Student: The target is small ribosomal subunit protein cS23 from Euglenales. Its site mixes oily side chains with charges of both signs and exposed backbone. How can an 83-residue minibinder cover the oily parts while giving the polar groups partners to replace water?

The target sequence is MQKFVLKFLWLQRSVAVSLDQKIGDNVSPLTEFYFWPQCDAWEEMRNFLESKSWINSSESILLLNQVTEIINDWQEKDDSQRKDIFDLKEKFPFVDFIGFD

The starting binder is MKEELEEIAKLIEKILRENPNVDKRFARGVRKFALDVLEGKVSDDEFLDEYAIQRIQTKRAIEMGFLEFKKVLELLEKVKASQ

Folding the sequences together gives this model.
Amino acid sequence: MQKFVLKFLWLQRSVAVSLDQKIGDNVSPLTEFYFWPQCDAWEEMRNFLESKSWINSSESILLLNQVTEIINDWQEKDDSQRKDIFDLKEKFPFVDFIGFD
Amino acid sequence: MKEELEEIAKLIEKILRENPNVDKRFARGVRKFALDVLEGKVSDDEFLDEYAIQRIQTKRAIEMGFLEFKKVLELLEKVKASQ
Repeated sequence: MQKFVLKFLWLQRSVAVSLDQKIGDNVSPLTEFYFWPQCDAWEEMRNFLESKSWINSSESILLLNQVTEIINDWQEKDDSQRKDIFDLKEKFPFVDFIGFD
Repeated sequence: MKEELEEIAKLIEKILRENPNVDKRFARGVRKFALDVLEGKVSDDEFLDEYAIQRIQTKRAIEMGFLEFKKVLELLEKVKASQ
């Protein structure tokens, strides 16, 4: 079964998002990383999703809501809170996080 | 480091010229980084963050099938090693 999974890069001065398509054990990267606040990462992801007719609009809405929620979480934290990464996977178990190491 | 940065910029220009239909965001970001470092516009503190971003974007491009970026990644890592 195929599955769209967001991948987030969590940094001190930015957060970035990309999209993967997972089919079984196979992972297909669909987008580059879109960086916030350097770029409007939400708008970039929306434009990609709208450009692909084979991506269901209800899945696109779900993914964009996840982008909003996670970028807001990153934005609301200060420098010390952003370093505390241990609960991110518990809070957002439906996405992948990289860049902690 | 200067030689590797100049080679990155030249290689990106070649990639853009030879692949006009490719999404150019990966290429423009790496090229801008290389030129900014060459021009002294990037402090030591900024370098580590910007390098990490460009390395990850370059790896992402390779994962997406843009194999020309393998050499770009190699050069980026050499630049970091000489920092």

Tutor: We can compare each variant with the parent sequence, meaning the best design so far. All the structures and binding outcomes here come from computation, not measurement. At the start, the binder lays its third helix against the target's strands and loops, with further contacts from its second helix and the preceding loop.

Student: What does R25→V do in the binder's second helix?

Tutor: It is predicted to be tolerated, ranking about level with the parent sequence, which stays unchanged. R25 forms salt bridges with target E32 and E44. Valine gives these up but still rests against E32, so the charge pairs seem to add little, perhaps because water competes for them.

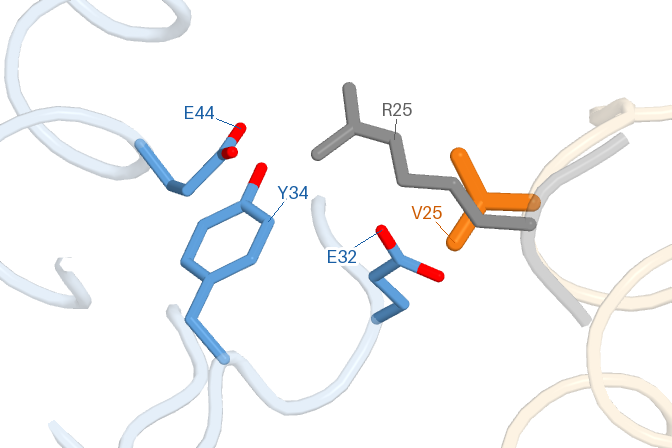
R25→V beside target E32, Y34 and E44, with the old side chain in gray, the new one in orange and target residues in blue. Each close-up shows one of several predicted models, with close polar atoms joined by dashes; the text follows the consensus of the predictions, so the two can differ.

Student: And D49→E, in the third helix?

Tutor: This mutation is predicted to be advantageous, and it enters the parent sequence. Aspartate makes a salt bridge with target R13. Glutamate instead lies along the target loop at L11, Q12 and R13, hydrogen bonding to the backbone of Q12 and R13. The charge is the same, so the likely benefit is reach: an extra methylene brings the carboxylate to the backbone.

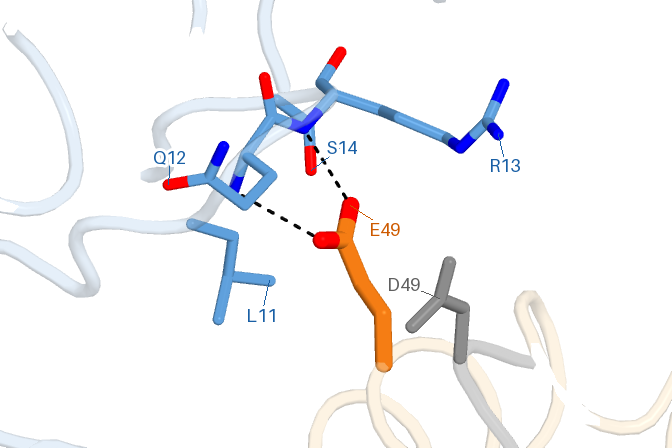
D49→E with target L11, Q12, R13 and S14.

Student: What about D23→P, in the loop before the second helix?

Tutor: Proline is predicted to be tolerated, but the parent sequence keeps D23. The aspartate sits near target E32, another negative charge, whereas proline has no lasting contact with the target. Binder R25 also stops resting against E32. Any relief from repulsion may be small, or offset by that loss.

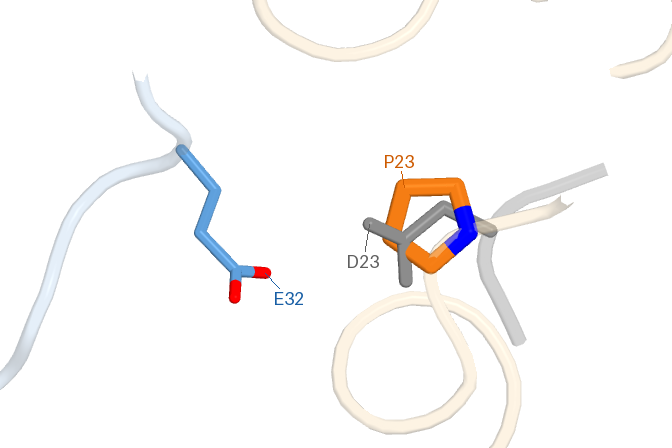
D23→P near target E32.

Student: How does F26→I fare in the second helix?

Tutor: It is predicted to be advantageous and is carried forward. Both phenylalanine and isoleucine lean against target E32, so the contacts don't explain the gain.

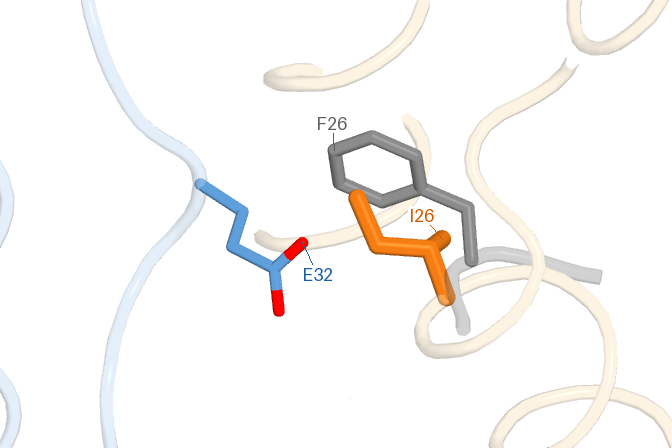
F26→I next to target E32.

Student: What happens with E63→D, in the third helix?

Tutor: That variant is predicted to be damaging, so E63 stays. Either acid only grazes target P29. Elsewhere, binder E49 loses a hydrogen bond that it makes to the backbone of target S14 in the current parent sequence. Aspartate suits helices less well than glutamate and might disturb how this one sits, though that is an inference.

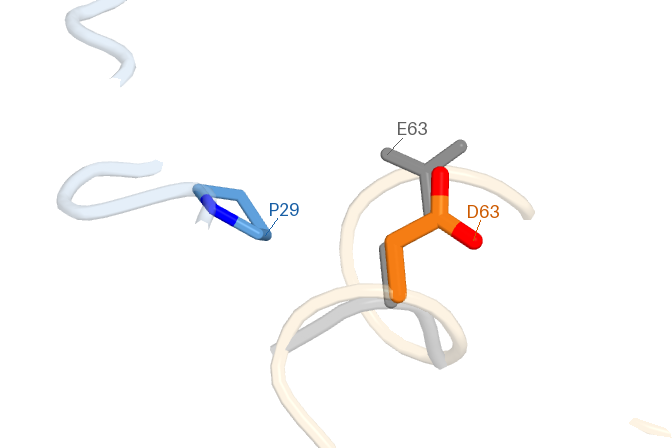
E63→D near target P29.

Student: And the same exchange earlier in that helix, E46→D?

Tutor: Here it is predicted to be tolerated, and the parent sequence stands. E46 only brushes target R13, while aspartate forms a salt bridge with it. A new charge pair in a model need not improve the design.

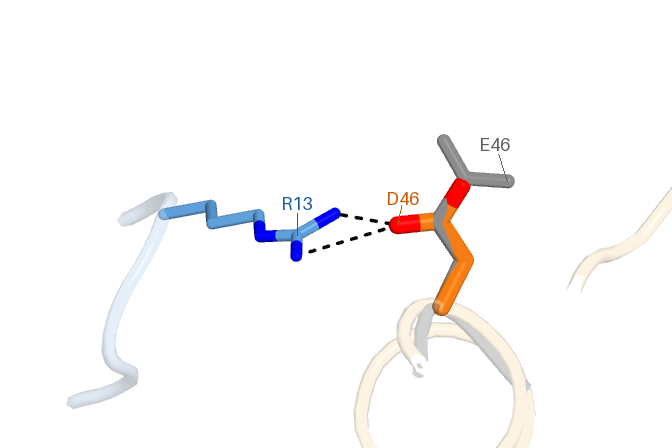
E46→D with target R13.

Student: What does R60→M do in the third helix?

Tutor: It is predicted to be severely damaging. R60 forms a salt bridge with target D20, hydrogen bonds to S18 and the backbone of L19 and T31, and lies against P29 and F33, all despite the nearby positive charge of target K7. With methionine, the binder cannot be placed reliably. Methionine is long but donates no side-chain hydrogen bonds, which suggests that arginine's polar tip matters.

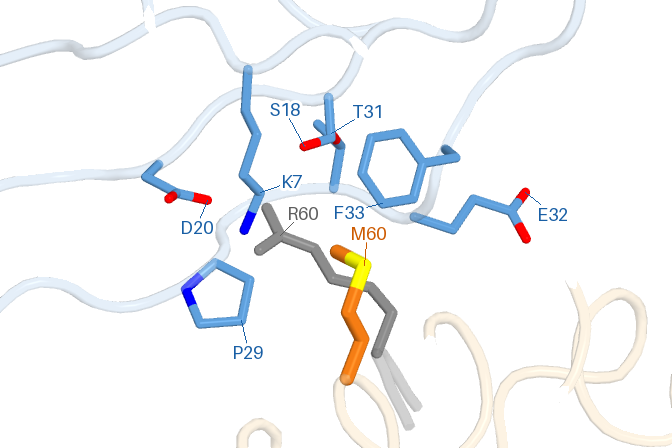
R60→M among target K7, S18, D20, P29, T31, E32 and F33.

Student: What if the charge is reversed, with R60→E?

Tutor: This too is predicted to be severely damaging, and R60 remains. No dependable bound arrangement emerges, so there are no new contacts to interpret. Chemically, glutamate cannot donate to backbone carbonyls as arginine does, and it would probably repel target D20.

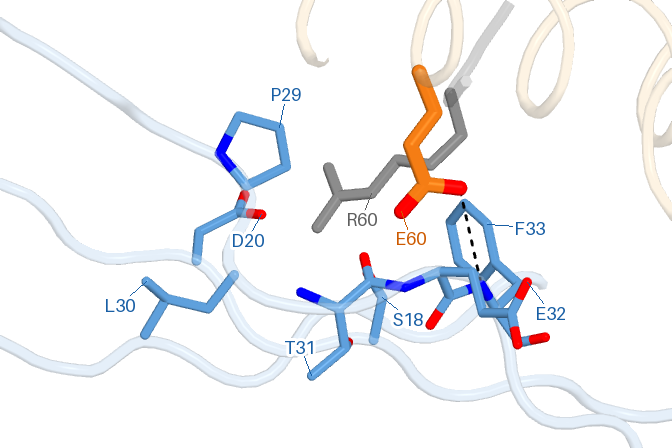
R60→E among target S18, D20, P29, L30, T31, E32 and F33.

Student: How about Q57→W, one helical turn away?

Tutor: Tryptophan is predicted to be highly damaging, so Q57 is kept. Glutamine hydrogen bonds to the backbone of target F33 while nestling against F33 and F35. The variant's position on the target is uncertain. Plausibly, the large, rigid ring can neither fit that space nor reproduce the amide's bond.

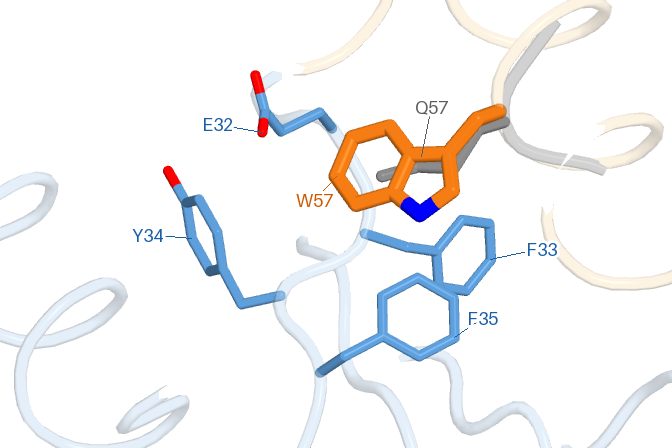
Q57→W, with the variant laid onto the parent sequence's pose, beside target E32, F33, Y34 and F35.

Student: What about its neighbor, with I56→A?

Tutor: The mutation is predicted to be advantageous, and it joins E49 and I26 in the parent sequence. Isoleucine touches target L9 and F33, while alanine keeps only L9. Losing a contact doesn't itself explain a gain. Alanine favors helices, and its small size may let this helix settle more comfortably, but both reasons are conjecture.

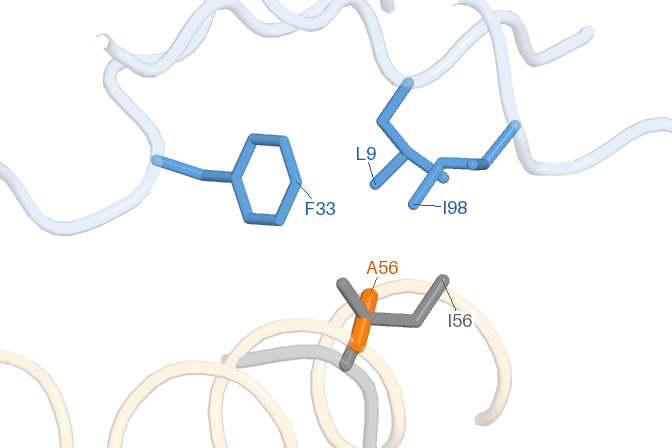
I56→A with target L9, F33 and I98.

Student: And I53→L, also in the third helix?

Tutor: Leucine is predicted to be tolerated, without displacing I53. It keeps isoleucine's contacts with target L11 and F35 and adds S14, while binder A52 comes against L11. Meanwhile, binder E49 loses its hydrogen bonds to target S14, and binder A56 loses touch with target L9. The gains and losses may roughly cancel.

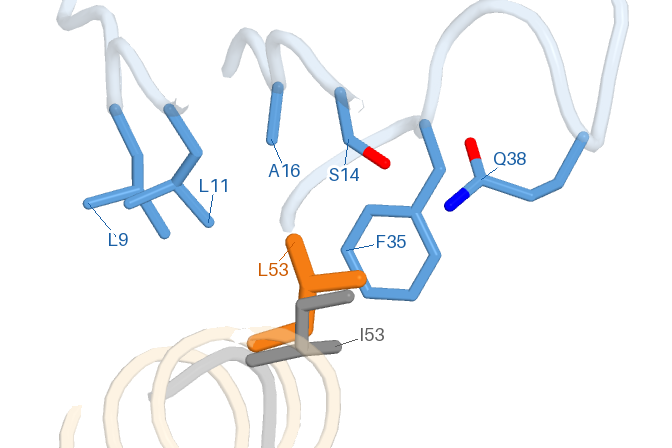
I53→L among target L9, L11, S14, A16, F35 and Q38.

Student: What does R60→N do?

Tutor: It is predicted to be damaging and is not adopted. Asparagine retains hydrogen bonds to target S18 and the T31 backbone, stays against P29 and F33, and adds a hydrogen bond to K7. However, the D20 salt bridge, the L19 backbone bond and a contact that R60 now makes with target E32 disappear. Binder E49 also loses its bonds to target S14, and binder Q57 its contact with target F35. The shorter amide seems to do only part of arginine's job.

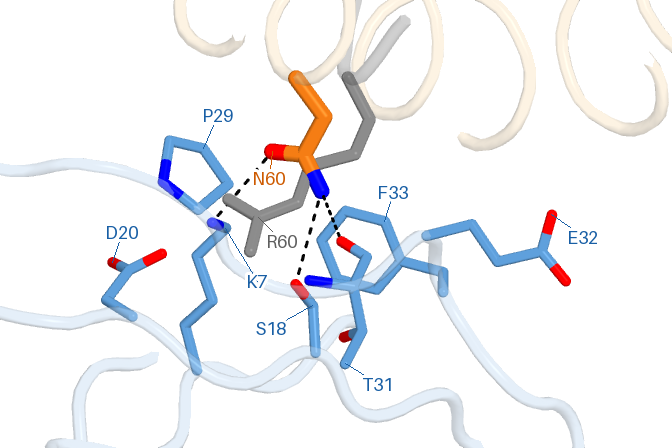
R60→N among target K7, S18, D20, P29, T31, E32 and F33.

Student: How does E49→V compare with the parent sequence?

Tutor: Valine there is predicted to be severely damaging, so E49 stays. Glutamate lies along target L11, Q12 and R13, hydrogen bonding to the backbone of Q12, R13 and S14 and to the S14 side chain. Valine merely touches R13. Together with the aspartate comparison, this suggests that the loop needs a hydrogen bond acceptor on a sufficiently long side chain.

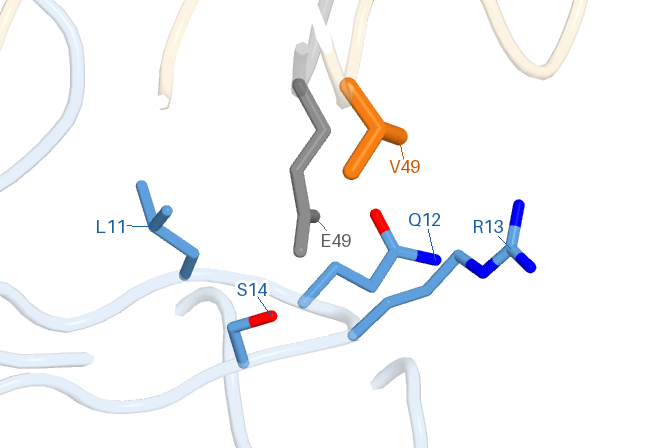
E49→V with target L11, Q12, R13 and S14.

Student: What does E46→D do now that the parent sequence has A56?

Tutor: Again it is predicted to be tolerated, and it is not carried forward. E46 has no persistent target contact in this background, and aspartate again pairs with target R13. That salt bridge brings no evident benefit in either setting.

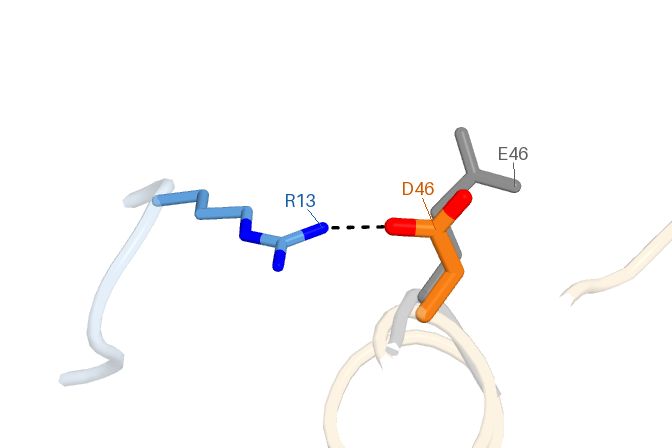
E46→D in the A56 background, with target R13.

Student: What about R60→A?

Tutor: This variant is predicted to be highly damaging. Alanine only skims target P29 and F33, with none of arginine's hydrogen bonds or its salt bridge, and binder Q57 loses contact with target F35. Whatever alanine offers the helix, it apparently cannot make up for those interactions.

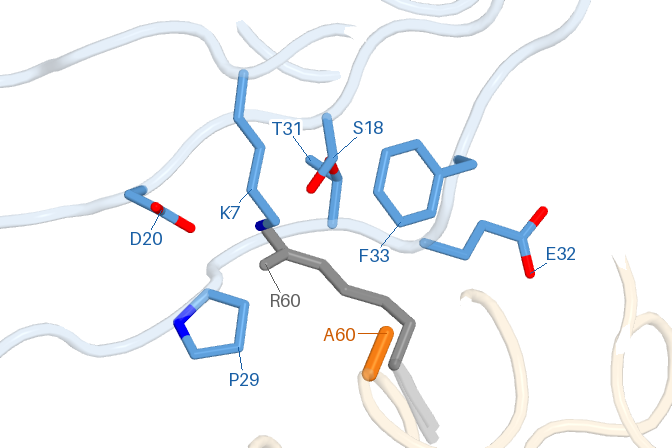
R60→A among target K7, S18, D20, P29, T31, E32 and F33.

Student: And a small polar side chain, with R60→S?

Tutor: Serine is also predicted to be severely damaging. Arginine's network gives way to glancing contacts with target K7, P29 and F33. Binder E49 gains a salt bridge with target R13 but loses its bonds to S14, and binder Q57 parts from target F35. A hydroxyl can donate a hydrogen bond, but serine is probably too short to reach the partners.

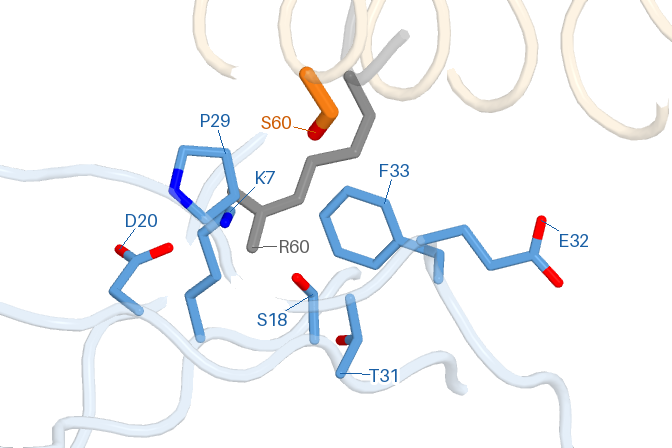
R60→S among target K7, S18, D20, P29, T31, E32 and F33.

Student: What happens with R60→K, which keeps the positive charge?

Tutor: It is predicted to be severely damaging, so the parent sequence retains R60. Lysine preserves the salt bridge with target D20 and the hydrogen bond to S18, remains near K7, and lies against P29, T31 and E32. It lacks the backbone bonds to L19 and T31 and the contact with F33. Uncharged asparagine keeps the T31 bond and the F33 contact and suffers less, which suggests that these matter more than charge alone. Arginine's flat, branched tip can serve several partners at once.

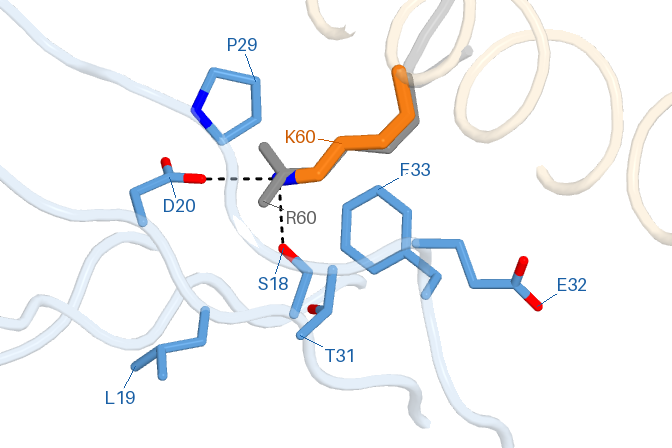
R60→K among target S18, L19, D20, P29, T31, E32 and F33.

Student: Which design comes out best overall?

Tutor: The one carrying D49→E, F26→I and I56→A. It ranks far above the start, and its interface is predicted with confidence.

Its sequence is MKEELEEIAKLIEKILRENPNVDKRIARGVRKFALDVLEGKVSDDEFLEEYAIQRAQTKRAIEMGFLEFKKVLELLEKVKASQ

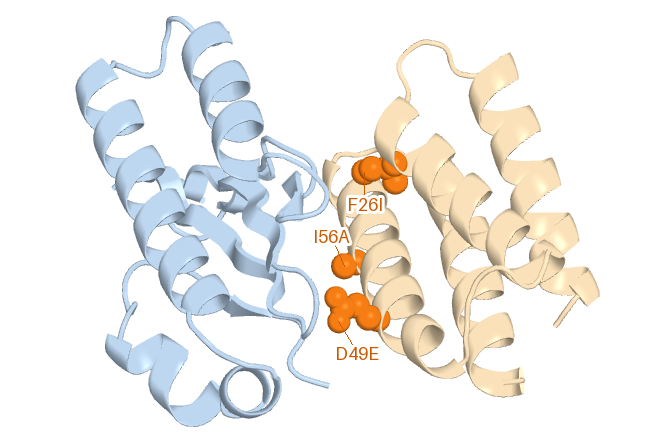
The whole final complex, with the target in pale blue, the binder in pale orange and the side chains that differ from the start as orange spheres.

Student: So what does this target want from a binder?

Tutor: The predictions favor a helix whose polar side chains reach the target's backbone. That means glutamate at binder position 49 for the target loop from Q12 to S14, glutamine at 57 for target F33, and arginine at 60 for target L19 and T31, along with the side chains of S18 and D20.

Around these, they favor nonpolar residues of suitable size: isoleucine or leucine at 53 against target L11 and F35, alanine over isoleucine at 56 beside target L9, and isoleucine over phenylalanine at 26 beside target E32. Binder M64 covers target P29 and T31, and binder D45 pairs with target R13, though no variant tests either.

Changing the charge contacts at binder positions 23, 25 and 46 makes little predicted difference. What the predictions advise against is replacing R60, even with lysine, shortening E49 to aspartate or valine, putting tryptophan at 57, or putting aspartate at 63.